# Reading a nanobody interface on an Rrf2 family regulator

The target is an Rrf2 family transcriptional regulator from Hyphomicrobiales: MRLNAATNGALRILMACRNDRPLTMPEMTRQLGLTQALVIKTCNELMQAGVLVGQRGRGGGYRLARPASGIGALEIIDLFEAKENLFPCRVGESGECRILSLCKLRRACEKAHAAFRGELELLTVADLALDLGAGDA

The starting binder is a nanobody: QVQLQESGGGLVQAGGSLRLSCAGSGRILDSYFVAWFRQAPGKEREFVSSIYFKSGRIVYRDSVKGRFTIARDNAANAVYLQMNSLKPEDTAVYYCAAFYSSDGKLYWGQGTQVTVSS

The predicted pose of the binder on its target:
């Protein structure tokens, strides 16, 4: 199971963000290992979705628009993965699946995907928050 | 396309109550979550409350805890925000927003004005 780069980047950014302290571009690129292009695109989508707000003035950067305990991990996954298939069905002619509607593999993958979502359903950004200030592993 | 409409705003004296409602052209209760935001003149839009339908999780901004209640209304296919013990600092345009997992998008309403006089 792999999340796309935007989802991974978004989750890393949010785990490092706070309501009361902006996270700056150098912090996101250097500390989180994200490219500037990915950060810009990802933060813009997070702002449009009411997850981040931009901070102007001294310091700059981004901070959480909602309490970290009120931002679900699954909403972030859905924001960036809803346009992507976890199990793309591009087998057969015309991109349709040639296997009958009772395909055991597809059903097993759908069950695994539902279980994956179930494990994440109660998790919030607050549950996943990083401690970047201590420097201690 | 999902269209949301807030209602229930108005003018009320401090200590009073208002009930805001959010309904949509689709089934708002089929969304992943609904949230209320507010924006006072010259200020940034701020989070007020949210409700997640699968988990049942409800979150409030600290300044409204104990005064505001978010809930679903199955009969009306709507979400409401009951606002009690209103203060002048609650004066703002209130927006509802609904997030749908199916398309990964947050949809916003047009807003309803709440004015709390001293």

The site spans the target's helical residues Ala49, Glu75, Asp78 and Glu121, plus loops around Arg66, Gly70 and Thr124. Numbering is sequential along each chain and follows no antibody scheme. All structures and binding effects here are computed, and none has been tested experimentally.

Every mutation is in the binder. Each mutant is built on and compared with the reference, the best design so far.

## CDR3 and CDR2

Problem: Does the Leu106 to Ala mutant bind more tightly than the reference?

Solution: No, predicted binding is far weaker. Leu106 in CDR3 packs against target Ala49, and the mutant cannot be placed reliably. A lone methyl group may be too short to cover this spot.

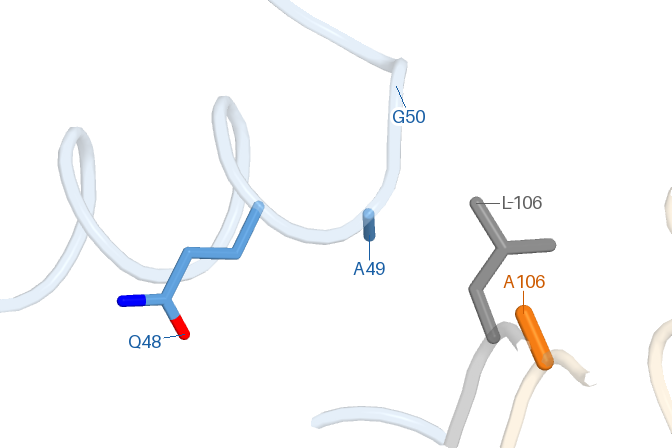
Leu106 to Ala near target Gln48, Ala49 and Gly50, with the old side chain gray, the new one orange and target residues blue. Each close-up shows one of several predicted models, with close polar atoms joined by dashes; the discussion ignores those that don't recur across predictions.

Problem: Should Ser101 to Lys be avoided?

Solution: Yes, predicted binding drops sharply. Ser101 in CDR3 hydrogen-bonds to target Asp78. Lysine offers a complementary charge, yet no dependable complex emerges, perhaps because it is too long.

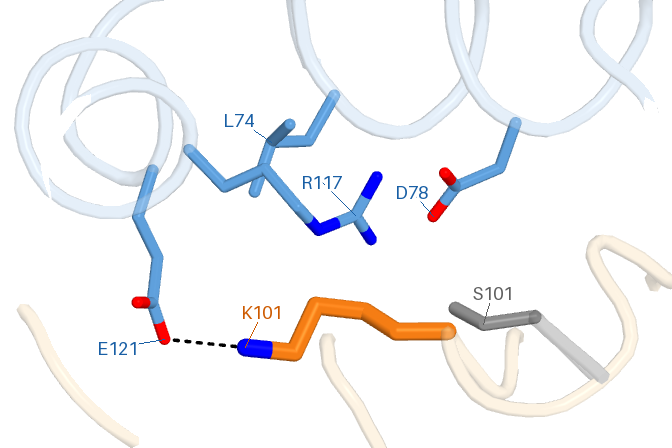
Ser101 to Lys near target Leu74, Asp78, Arg117 and Glu121.

Problem: Suppose Ser55 becomes Arg. What happens to binding?

Solution: It is expected to weaken. Ser55 in CDR2 only grazes target Glu121 and Leu122. Arginine rests against Leu122, but binder Arg57 loses its packing on target Thr124, as does Ser101 on Asp78. The new contact apparently comes at the expense of others.

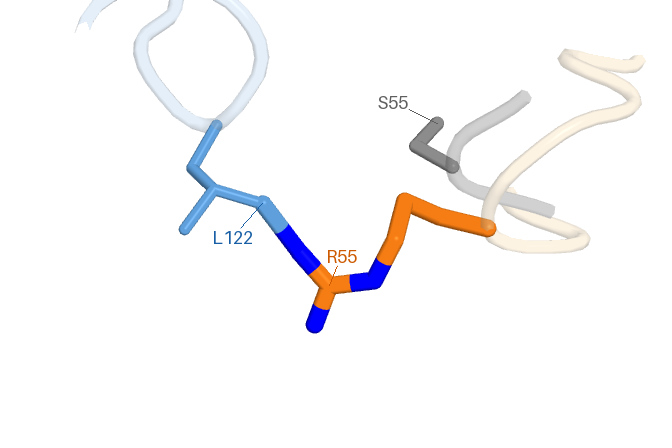
Ser55 to Arg beside target Leu122.

Problem: Would you expect Ser50 to Ala with Ser101 to Asn to help engagement?

Solution: No, the pair is predicted to hinder it greatly. Ser50 in CDR2 skims target Gly70, while Ser101 bonds to Asp78. The mutant has no trustworthy binding position, and neither mutation can be blamed alone.

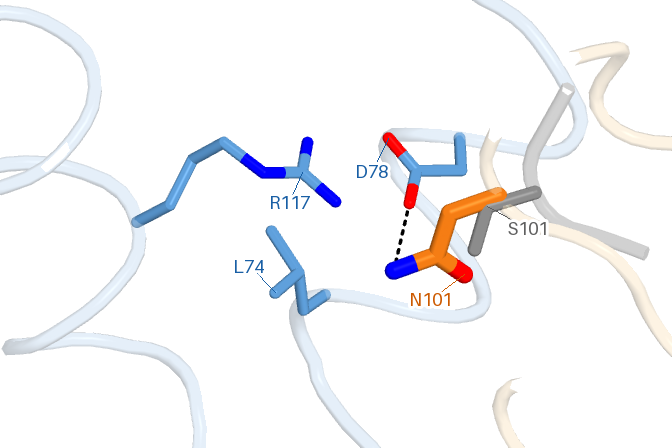
Ser101 to Asn near target Leu74, Asp78 and Arg117.

## Around the target's Gly70 and Asp78

Problem: Does the Ser50 to Leu mutant hold the target more tightly?

Solution: Seemingly yes, in the model. Where serine hardly reaches the target, leucine packs against Arg66, plausibly filling spare room. Binder Tyr32 gains a hydrogen bond to the target's Glu121 backbone, although Tyr52 loses one to Glu75, and Arg57 and Ser101 lose packing. This mutant becomes the reference.

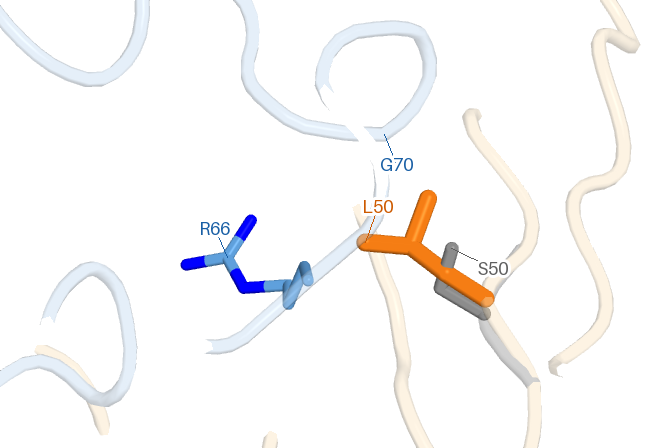
Ser50 to Leu near target Arg66 and Gly70.

Problem: Does Ser101 to Trp give tighter binding?

Solution: No, computed binding is much weaker. Serine now hydrogen-bonds to both Asp78 and Arg117 of the target. Tryptophan trades those bonds for packing on Leu74 and Arg117 and a backbone hydrogen bond to Lys83. A small hydroxyl seems to suit this charged patch better than a large ring.

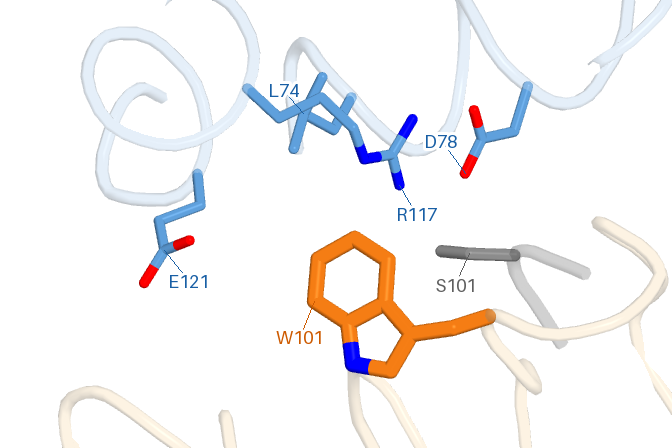
Ser101 to Trp near target Leu74, Asp78, Arg117 and Glu121.

Problem: Should Tyr52 to Pro with Ser101 to Glu be avoided?

Solution: Yes, predicted binding falls steeply, and the complex cannot be modeled with confidence. Tyr52 in CDR2 hydrogen-bonds to the backbone of target Gly70, Ile71 and Gly72, which proline cannot do. Glutamate would bring negative charge toward target Asp78. Either could be responsible.

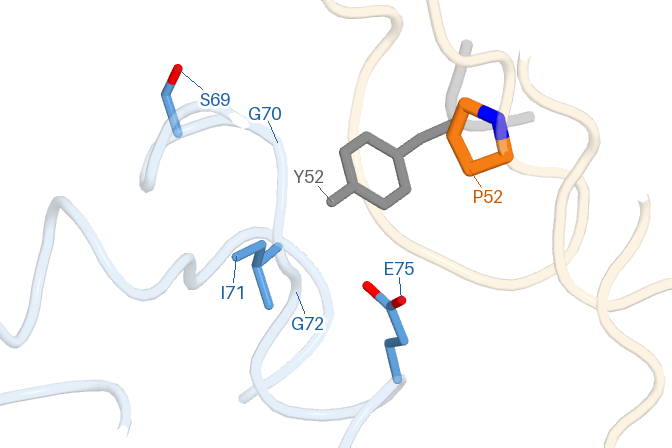
Tyr52 to Pro beside target Ser69 through Gly72 and Glu75.

Problem: Suppose Tyr52 becomes Phe. How does binding respond?

Solution: It is predicted to improve. The backbone hydrogen bonds go with the hydroxyl, but the ring now packs on target Gly72 and Thr124 as well as Gly70. Binder Tyr32 also reaches Gly72. Glycines leave the backbone exposed, and a plain ring may lie against it more snugly. Phe52 joins the reference.

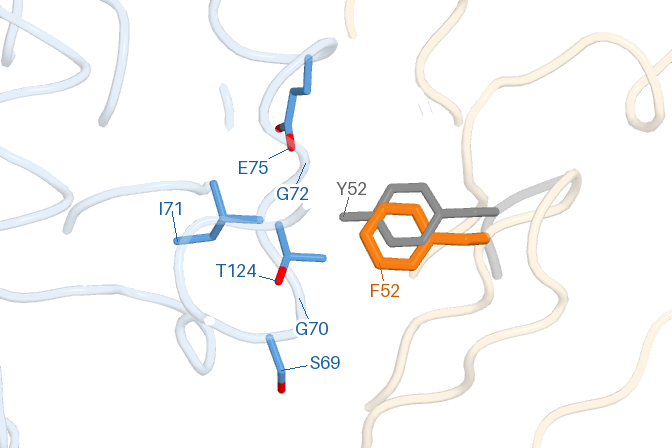
Tyr52 to Phe near target Gly70, Ile71, Gly72 and Thr124.

## CDR1 and its partner loops

Problem: Would you expect Phe33 to Leu with Leu106 to Val to help?

Solution: Yes, the model says they should. Phe33 in CDR1 packs on target Glu75, which leucine merely brushes, and Val106 keeps the Ala49 contact. Framework Trp108 gains a hydrogen bond to the target's Gln48 backbone and packs on Gly50, while binder Val59 leaves Gly70. The smaller side chains may let the binder settle differently, though the credit cannot be divided. Both enter the reference.

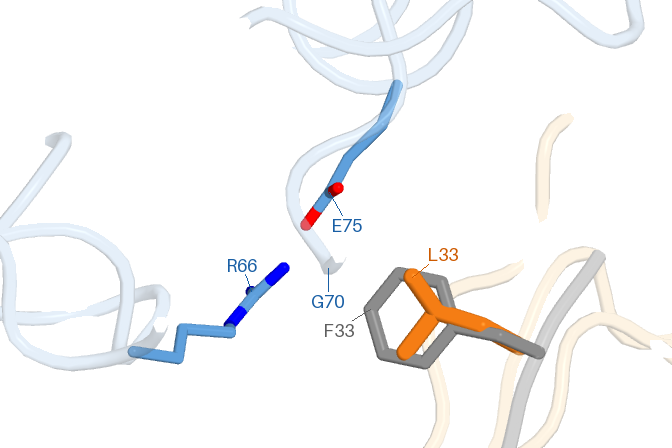
Phe33 to Leu near target Arg66, Gly70 and Glu75.

Problem: Does a mutant with Tyr32 to Ser and Phe52 to Gly hold on more tightly?

Solution: Seemingly not; its predicted grip loosens. Tyr32 in CDR1 covers target Gly72, Leu74 and Glu75, and Phe52 covers the Gly70 loop. Neither replacement keeps a stable contact, and binder Lys54 leaves target Glu121. Regained packing by Arg57 and Ser101 apparently cannot make up for two missing rings.

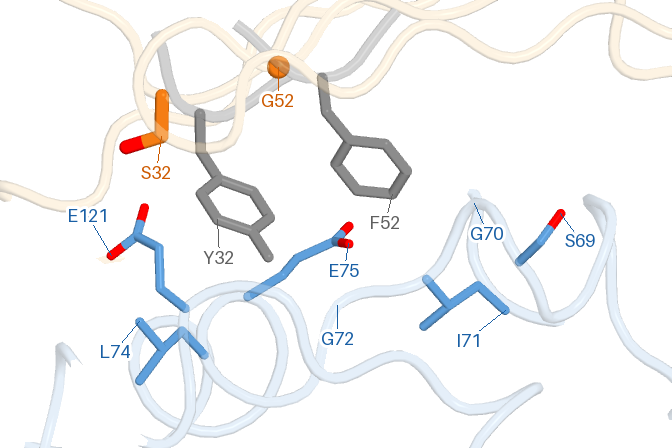
Tyr32 to Ser and Phe52 to Gly near target Gly70, Gly72, Leu74, Glu75 and Glu121.

Problem: Does changing Phe52 back to Tyr tighten binding?

Solution: No, modeled binding is weaker. The hydrogen bonds to the target's Gly70 loop return, and binder Leu33, Val59 and Ser101 gain packing. However, the ring's own packing goes, and Tyr32 loses target Gly72, Leu74 and its bond to Glu121. Seating both rings well seems to matter more than the hydroxyl.

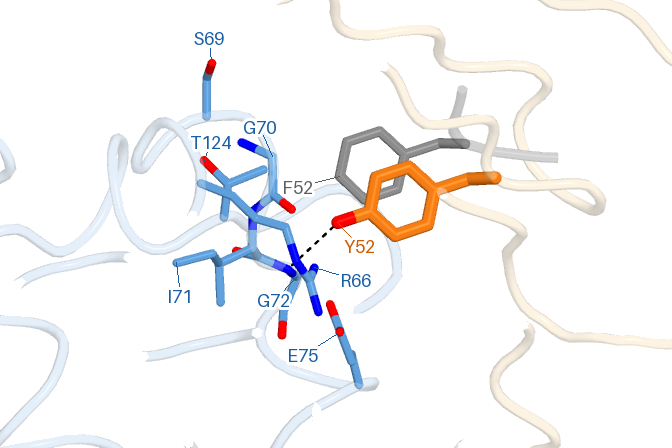
Phe52 to Tyr near target Gly70, Ile71, Gly72 and Thr124.

Problem: Should Asp103 to Tyr with Val106 to Asn be avoided?

Solution: Not necessarily; the pair is predicted to be neutral, and the reference stays. Asp103 in CDR3 only skirts target Lys83, and tyrosine finds no lasting partner. Asn106 still packs on target Ala49, suggesting that reach matters more there than hydrophobicity.

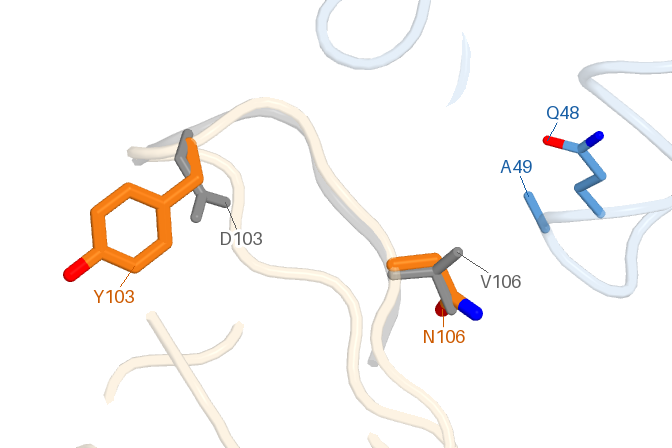
Val106 to Asn and Asp103 to Tyr, with target Gln48 and Ala49.

Problem: Suppose Ser101 becomes Ala. What happens to binding?

Solution: It is expected to weaken. Alanine cannot hydrogen-bond to target Asp78 and makes only glancing contact, although framework Phe37 gains packing on target Arg66. Since little changes besides the hydroxyl, that group appears useful in itself.

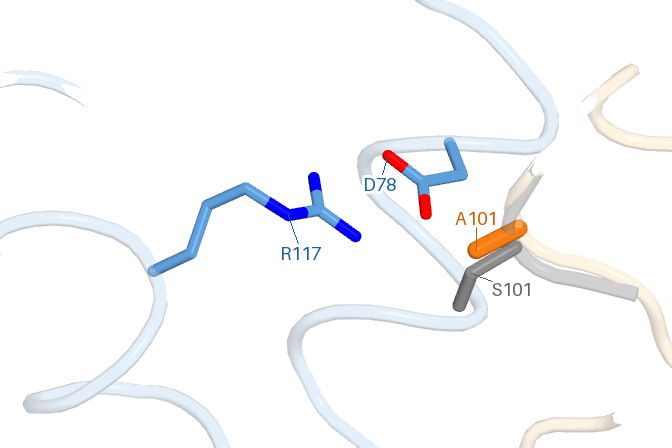
Ser101 to Ala near target Asp78 and Arg117.

Problem: Would you expect Leu33 to His to help engagement?

Solution: No, the prediction is that it hinders. Both residues touch the target only lightly, but with histidine the binder shifts. Its Arg57 and Phe99 find new contacts, while Tyr32 loses target Gly72, Leu74 and Glu75. Position 33 may act mainly through how its neighbor sits.

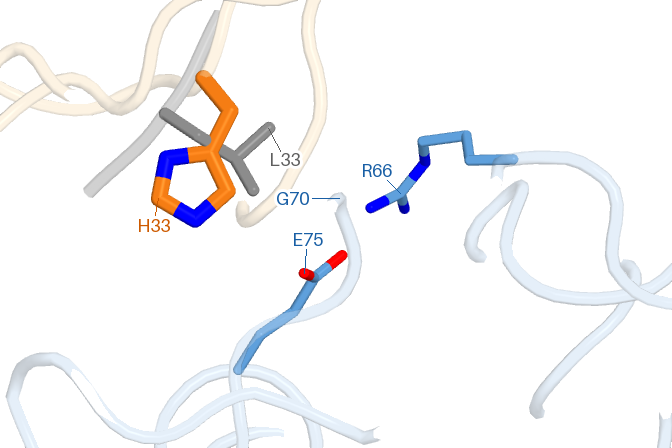
Leu33 to His near target Arg66, Gly70 and Glu75.

## The rim of the interface

Problem: Does a mutant with Ser55 to Trp and Arg57 to Thr grip more tightly?

Solution: Seemingly not; the modeled grip slackens. Tryptophan adds packing on target Glu121 and Leu122, but threonine gives up Arg57's light contacts, and binder Tyr32 loses its bond to Glu121. Bulk at 55 may again disturb other contacts, though the two mutations cannot be separated.

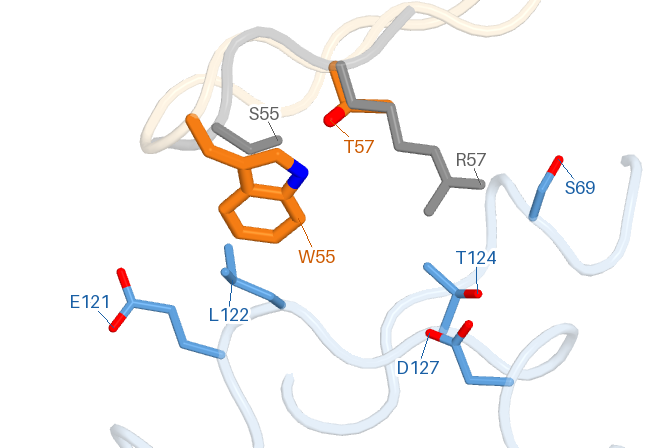
Ser55 to Trp and Arg57 to Thr near target Glu121, Leu122, Thr124 and Asp127.

Problem: Does the Gly104 to Glu mutant bind more tightly?

Solution: No, predicted binding is weaker. Gly104 in CDR3 just skims the target. Glutamate packs on target Asp78 and Lys83, and binder Ser102 and Phe37 gain contacts, but its negative charge sits close to Asp78. Repulsion probably outweighs the gains.

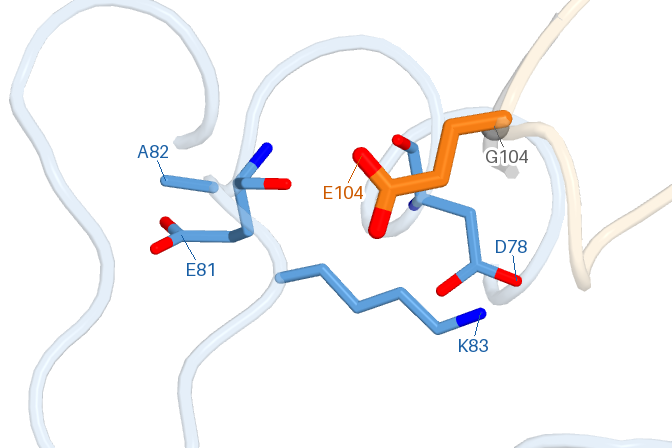
Gly104 to Glu near target Asp78, Glu81, Ala82 and Lys83.

Problem: Should Arg57 to Leu be avoided?

Solution: Yes, computed binding drops greatly. Arg57 in CDR2 lightly touches target Ser69, Thr124 and Asp127, and leucine retains only the first two. Binder Tyr32 also exchanges its Gly72 and Glu75 packing and Glu121 bond for other contacts. Lost attraction to Asp127 may contribute, but such faint contacts do not fully explain so large a fall.

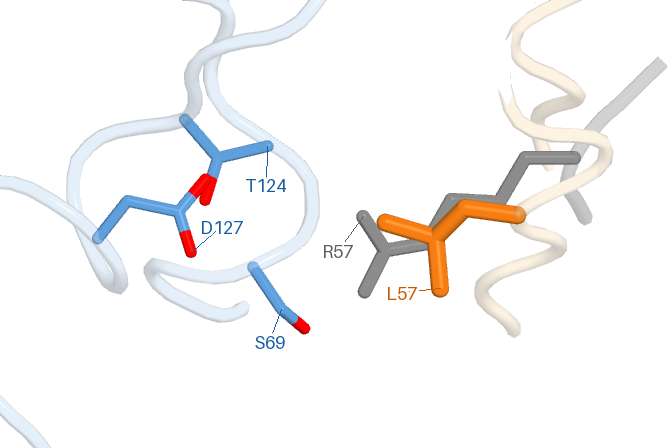
Arg57 to Leu near target Ser69, Thr124 and Asp127.

## The whole interface

The best design carries Phe33 to Leu, Ser50 to Leu, Tyr52 to Phe and Leu106 to Val. It is predicted to bind far better than the starting nanobody, with a confidently modeled interface.

Its sequence is: QVQLQESGGGLVQAGGSLRLSCAGSGRILDSYLVAWFRQAPGKEREFVSLIFFKSGRIVYRDSVKGRFTIARDNAANAVYLQMNSLKPEDTAVYYCAAFYSSDGKVYWGQGTQVTVSS

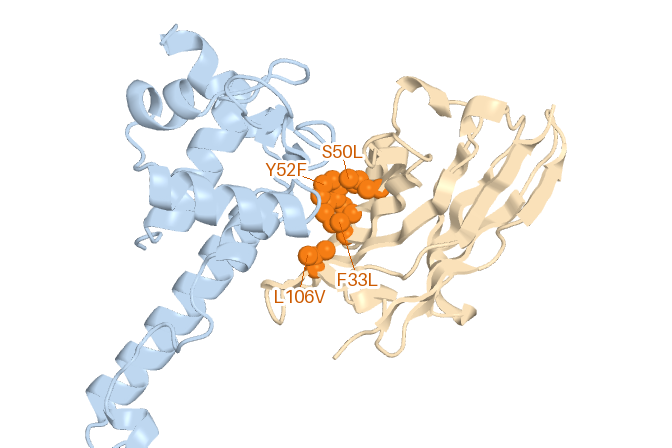
The final complex, with the target pale blue, the binder pale orange and side chains that differ from the start as orange spheres.

The predictions favor two well-seated rings on the binder: Tyr32 against target Gly72, Leu74 and Glu75, and Phe52 against Gly70, Gly72 and Thr124. Leu50 adds nonpolar packing, ending up on target Gly70. Binder Phe47 on Arg66 and Pro67, and Phe99 on Glu75, Asp78 and Leu79, also carry the interface, though neither is varied here.

In CDR3, the models prefer serine at 101 for its hydrogen bond to target Asp78, and a medium-sized side chain at 106 to reach Ala49. Elsewhere they favor keeping Ser55 small and Arg57 in place. They argue against larger residues or alanine at 101, alanine at 106, histidine at 33, tyrosine's hydroxyl at 52, and negative charge at 104 beside the target's Asp78.